# Shaping a minibinder against a helical face of a CRISPR-associated protein

An arginine stood out on one helix of the target, a CRISPR-associated protein from Bacillota, with small alanines to one side of it and acidic residues to the other. A helical minibinder of 64 residues lay across this surface. All structures and binding effects described here came from computation rather than experiment.

Target sequence: MERCFLNHTNHPSDRWGKEQMRAASSYGVVEDLPFPAVLPGWTTEQVDALAAAYAARILDREPAAVLCQGESCYVFSLVTRLKAAGIPVLAACSERRVREREDEAGNIIRESQFCFVQFRGY

Starting binder: SYSRRRRDAELAALKRVFQRIERRYGAAWSPEKGRRFSAQFAEALRNRDSDRAFDLLLEILAEA

The two are predicted to dock like this:
């Protein structure tokens, strides 16, 4: 089984910019594992059980690294389990960048977007 | 084999999660619901169907 970079977020990897894809690809083949719904009405124990189930699945895959971002209680429980098993777990760090451009009428247009900066370990 | 051992490890971990859910919530289930969950999960384990076992746990958690 080839080494993979496992994307466990709500952002499918086919929508990533080139810099993020390149950074992820340095770990292995990028594979998506969609982030689950963590319902607001669930108890701590339901959320922890969900994280335990996903940890079992992720450990079976043996990824080189896991990108994990989403609902805080689930993420904390999952990251804690994965790190205890020796799996590198990362978050994507982004910054807001503002660009100015001139349209055909000569107006200055200000646009903002979030741009990938780096992966940072938990 | 390596793949068989990995699948067995995942199934064992999922079984432990099911046992936690049953202990925590099982007393509140109707007898019929409890029998259904146990039978479905046991069948997935017998078939070594980790995808099914995982999906069942998600379903059971949503009903807890």
């Amino acid at each position: 089984m080839e080494r993979c970079f496992l994307n466990h977020t709500n952002h499918p990897s086919d929508r990533w910019g080139k810099e993020q894809m390149r950074a992820a690809s340095s770990y292995g083949v990028v594979e998506d594992l969609p982030f689950p719904a963590v319902l607001p009405g669930w108890t701590t124990e339901q959320v922890d059980a969900l994280a335990a189930a996903y940890a079992a699945r992720i450990l079976d895959r043996e990824p080189a690294a896991v990108l994990c971002q989403g609902e805080s209680c689930y993420v904390f429980s999952l990251v804690t389990r994965l790190k205890a098993a020796g799996i590198p777990v990362l978050a994507a760090c982004s910054e807001r960048r503002v660009r100015e451009r001139e349209d055909e009428a000569g107006n200055i247009i200000r646009e903002s977007q979030f741009c990938f900066v780096q992966f940072r370990g938990y | 084999s390596y793949s068989r051992r990995r699948r067995d490890a995942e199934l064992a971990a999922l079984k432990r999660v099911f046992q936690r859910i049953e202990r925590r919530y099982g007393a509140a289930w109707s007898p019929e619901k409890g029998r259904r969950f146990s039978a479905q999960f046991a069948e997935a384990l017998r078939n070594r169907d980790s995808d099914r076992a995982f999906d069942l746990l998600l379903e059971i958690l949503a009903e807890a």

The binder's first helix ran from target E62 and D60, past R57, A56, A53, A52 and A49, to E45 and T43. Its third helix lay alongside, meeting target R57, Y54, L50 and Q46. Each variant carried one swap and was compared with the template, the best design up to that point.

## The ends of the first helix

R24E brought a large predicted loss. Binder R24 had rested against target E45, and the glutamate did the same. The swap thus kept the contact but placed one negative charge beside another, and repulsion was the likely cause.

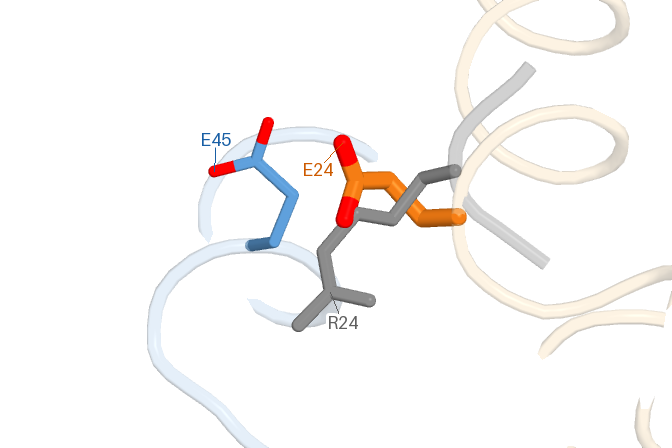
R24E beside target E45, with the old side chain in gray, the new one in orange and target residues in blue. Throughout, dashed lines are the polar contacts of just the one model drawn; the text goes by what most predictions agree on, which may be fewer bonds.

Y2R, at the opposite end, gave a predicted gain and became the template. The tyrosine had lain against target E62 and hydrogen-bonded to it, whereas the arginine formed no lasting contact. A longer-range attraction to this acidic region was possible, but the contacts themselves did not explain the gain.

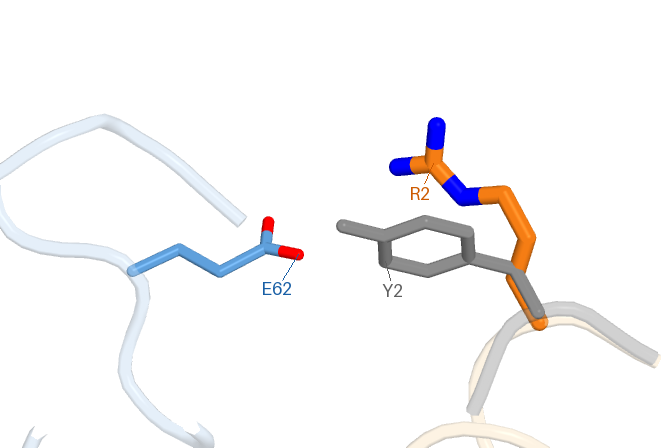
Y2R near target E62.

## The central helical face and its polar rim

With F54Y, the predicted loss was large. Binder F54, on the third helix, had nestled against target A53, Y54 and R57, and the tyrosine variant could not be placed on the target with confidence. The added hydroxyl may have lacked room or a hydrogen-bonding partner there.

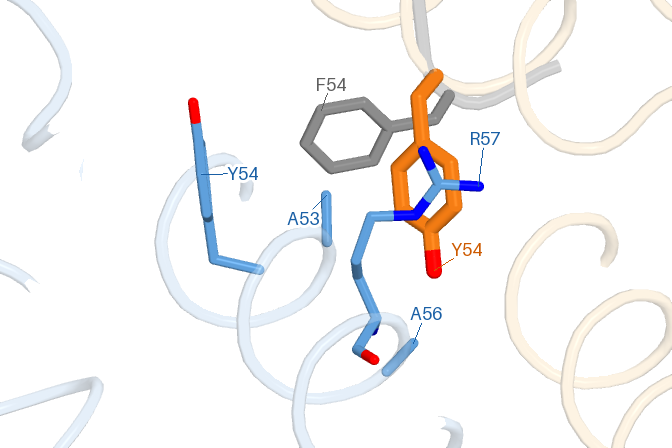
F54Y, overlaid on the earlier design's pose, with target A53, Y54, A56 and R57.

R20A also caused a large predicted loss. Binder R20 had formed a salt bridge with target D48, although it lay near the like charge of target R81. Alanine removed both interactions and left no reliable binding arrangement, suggesting that the bridge was worth more than the repulsion cost.

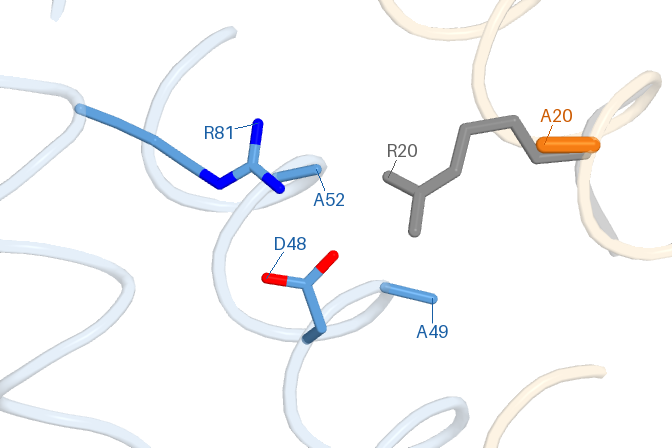
R20A, overlaid on the earlier design's pose, with target D48, A49, A52 and R81.

A predicted loss followed Y25H. In the template, binder Y25 hydrogen-bonded to target T43 and leaned on E45 and Q46. Histidine kept only the contact with Q46, probably because its shorter side chain could not span the same distance.

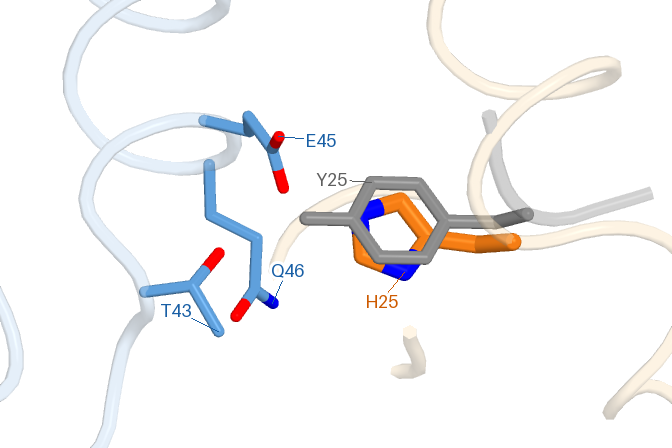
Y25H beside target T43, E45 and Q46.

E10F produced a predicted gain and was carried forward. Binder E10 had made a salt bridge with target R57, but it also sat close to the negative charge of D60. Phenylalanine lay against both and reached A56. The gain came despite the loss of that bridge, of binder L14's packing on target A53, and of a backbone hydrogen bond between binder S50 and target R57. A neutral ring plausibly suited this mixed patch because it covered nonpolar surface without repelling either charge.

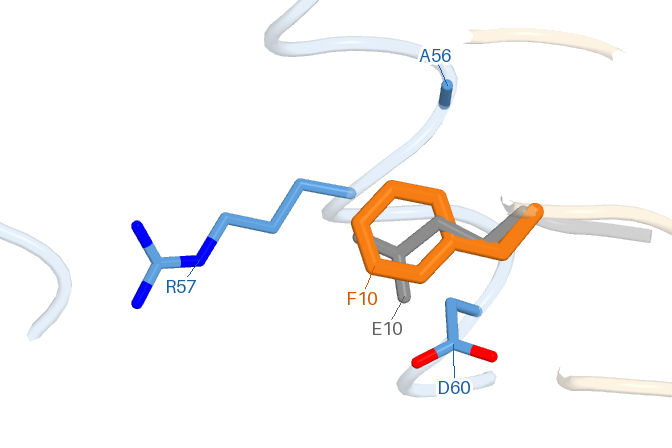
E10F against target A56, R57 and D60.

## Around the target's alanines

L61I added a predicted gain, making the template Y2R/E10F/L61I. Near the end of the third helix, isoleucine preserved the leucine's backbone hydrogen bond to target Q46 and its packing against Q46, A49 and L50. The new contact was next door, where binder A62 settled against target W42. Branching closer to the backbone may have seated the helix end a little differently.

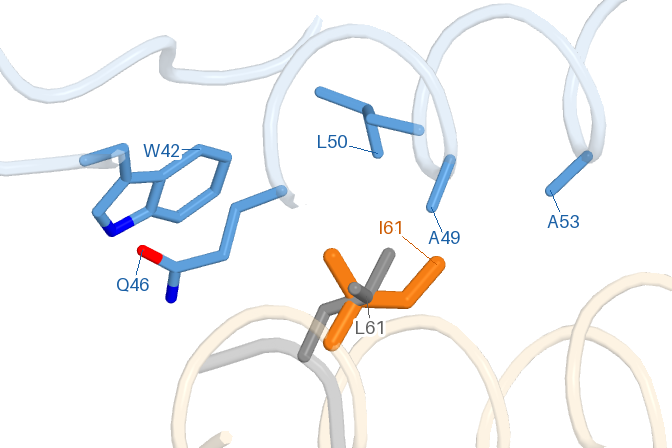
L61I among target W42, Q46, A49, L50 and A53.

L57W led to a large predicted loss. Binder L57 had only grazed target A53, which might have suggested space to fill, yet the tryptophan variant had no dependable placement. The indole was probably too bulky to fit between the helices.

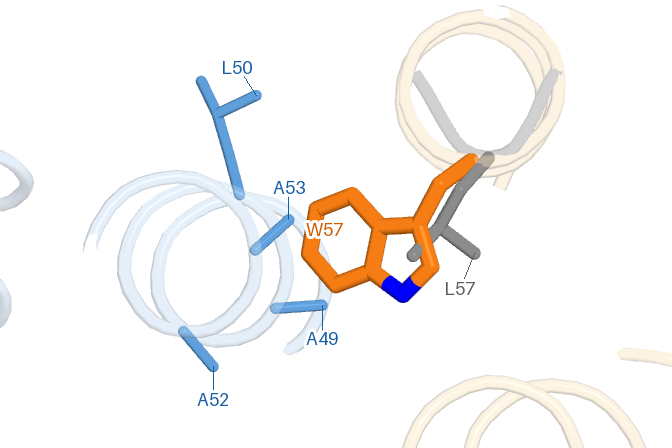
L57W, overlaid on the earlier design's pose, with target A49, L50, A52 and A53.

I21T left the prediction essentially unchanged, and the template was retained. Binder I21 had rested on target A49, which the smaller, more polar threonine scarcely reached. This contact therefore seemed to contribute little.

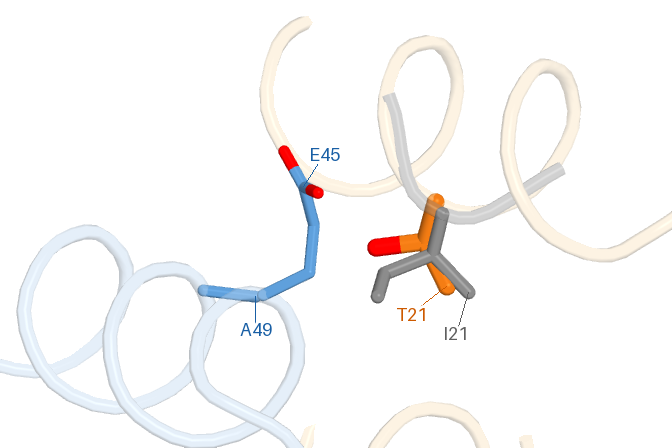
I21T near target E45 and A49.

## The acidic edge and the middle of the first helix

R6I made no appreciable difference to predicted binding and was not adopted. Binder R6, paired with target E62 at the start, now lay against D60 and formed its salt bridge there. Isoleucine gave up the bridge but touched both D60 and E62.

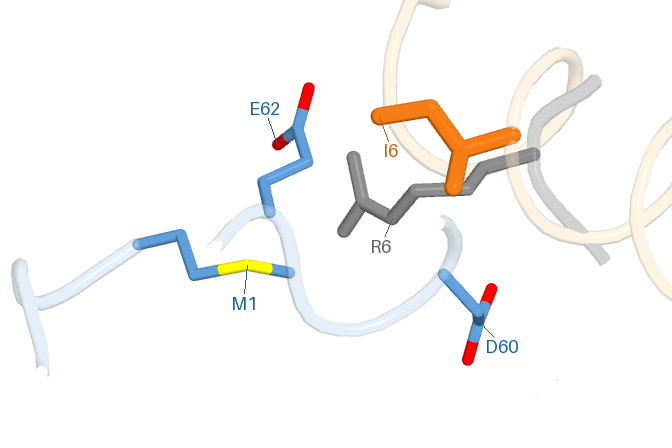
R6I near target M1, D60 and E62.

R6Q was likewise neutral in the prediction and was set aside. In place of the salt bridge, glutamine hydrogen-bonded to the backbone of target D60 and to E62. Charged, nonpolar and neutral polar side chains thus fared alike, as might be expected at an edge open to water.

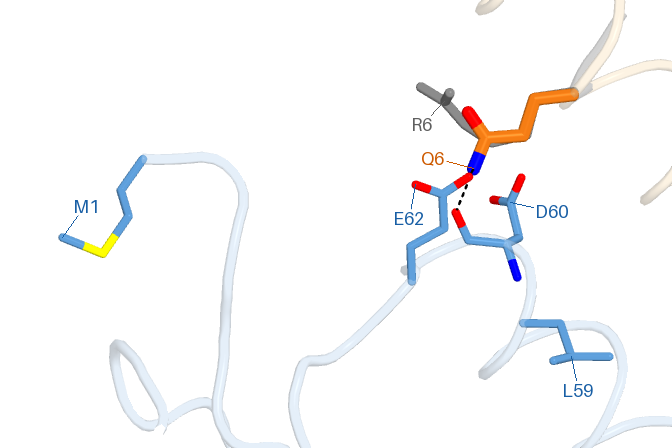
R6Q near target M1, L59, D60 and E62.

For I21V, predicted binding again held level, so isoleucine stayed. Valine, like threonine, only brushed target A49. Their agreement implied that neither full packing nor a strictly nonpolar side chain was required at binder position 21.

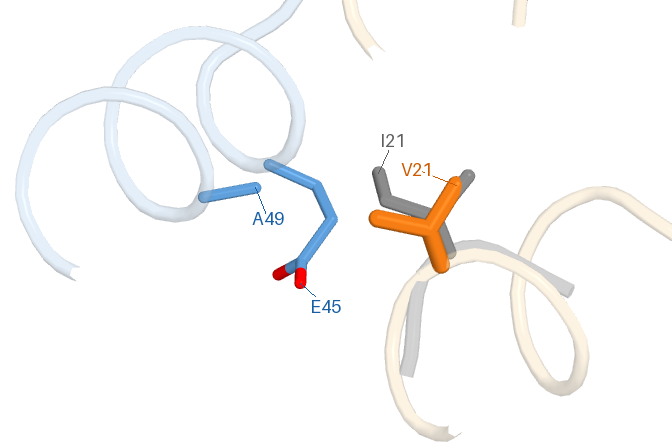
I21V near target E45 and A49.

## Nonpolar packing along both helices

I61Y resulted in a large predicted loss. The tyrosine lay against target W42, Q46 and L50 and hydrogen-bonded to the backbone of Q46 and L50, while binder V17 gained contact with target A53. However, position 61 no longer rested on target A49, and binder A62 lost W42. The ring seemed to disturb a fit that both aliphatic residues had allowed, and its new contacts did not compensate.

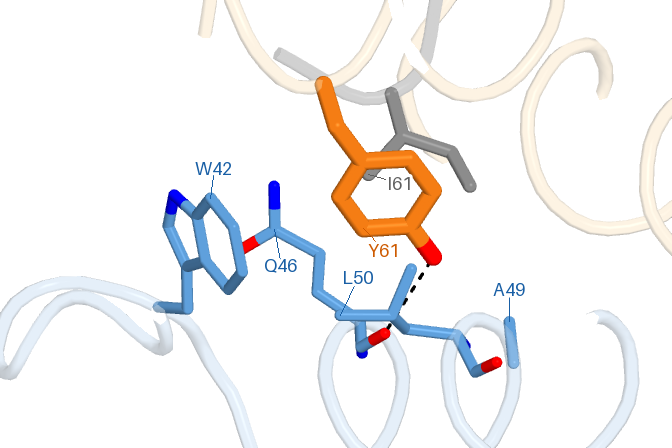
I61Y with target W42, Q46, A49 and L50, the old binder overlaid on the new pose.

The predicted loss from L14F was also large. Binder L14 by now made only glancing contact with target A53 and A56, and phenylalanine did pack against A56. Elsewhere, binder L57 gained contact with target A53, while binder R6 lost its packing on target D60. These shifts hinted that the ring had displaced the helices, though they did not clearly account for so large an effect.

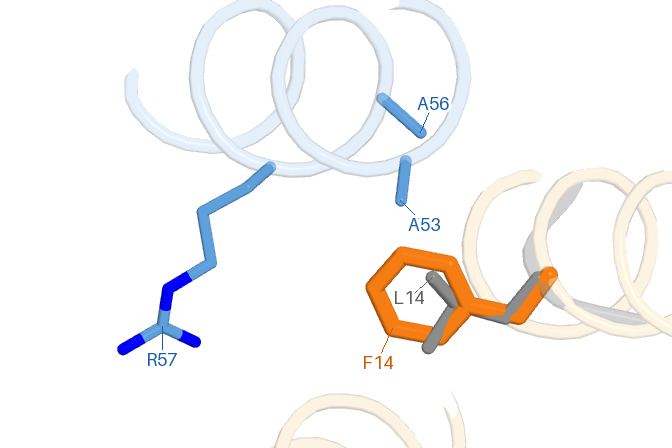
L14F against target A53, A56 and R57.

F10Y amounted to neither a predicted gain nor a loss, and phenylalanine was kept. Tyrosine covered the same target residues, A56, R57 and D60. The hydroxyl that had been so costly at binder position 54 was tolerated here, perhaps because it could face water.

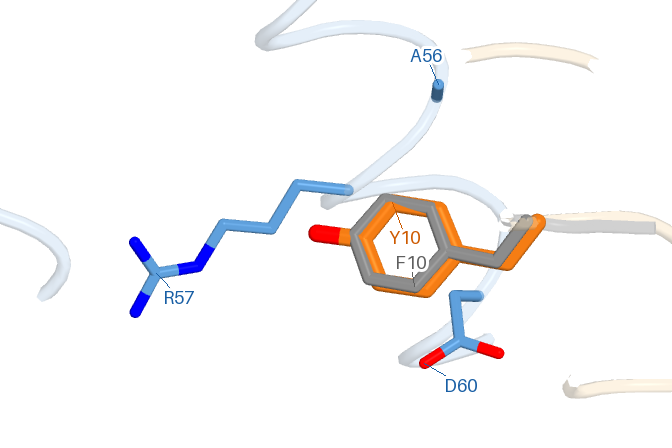
F10Y against target A56, R57 and D60.

V17M came out as a predicted loss. Binder V17 had sat on target A49 and A52, whereas methionine lay on A52 and A53. Binder I21 lost contact with target A49, and binder R20 moved away from target R81 and lost its salt bridge to D48. The longer side chain probably nudged the helix aside, and the broken bridge echoed the result of R20A.

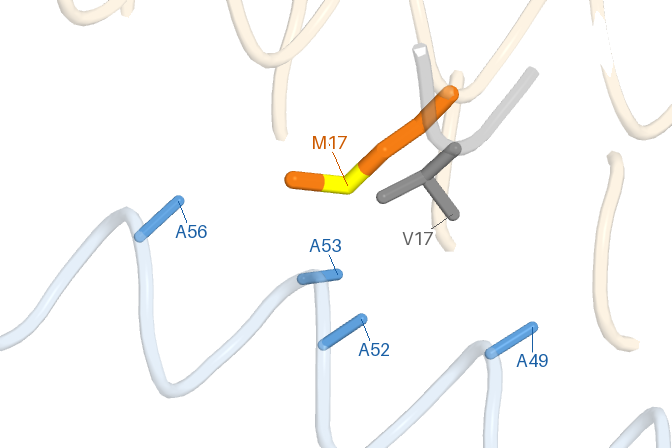
V17M over target A49, A52, A53 and A56.

## What the surface favored

The best design overall was Y2R/E10F/L61I, with a confidently modelled interface and a large predicted gain over the starting binder.

Final binder: SRSRRRRDAFLAALKRVFQRIERRYGAAWSPEKGRRFSAQFAEALRNRDSDRAFDLLLEIIAEA

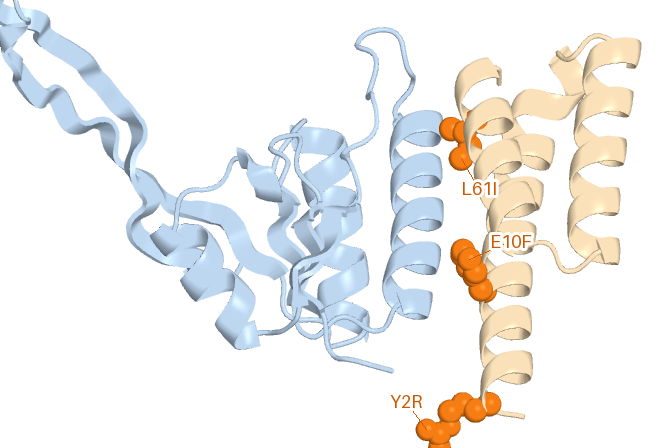
The final complex, with the target in pale blue, the binder in pale orange and the side chains that differ from the start as orange spheres.

The predictions favored an aromatic ring at binder position 10, over target A56, R57 and D60, and phenylalanine rather than tyrosine at position 54, against target A53, Y54 and R57. Near the target's alanines they preferred modest aliphatic side chains: valine at binder position 17, leucine at 14 and 57, and isoleucine at 61, whose neighbor A62 met target W42.

Along the rim, they favored binder R20 paired with target D48, R24 beside target E45, and Y25 reaching target T43. Arginine was preferred to tyrosine at binder position 2, for uncertain reasons, while positions 6 and 21 accepted every swap tried. The changes to avoid, on these predictions, were an acidic residue facing target E45, shorter side chains at binder positions 20 and 25, and extra bulk at 14, 17, 54, 57 or 61, even where the existing contact looked sparse.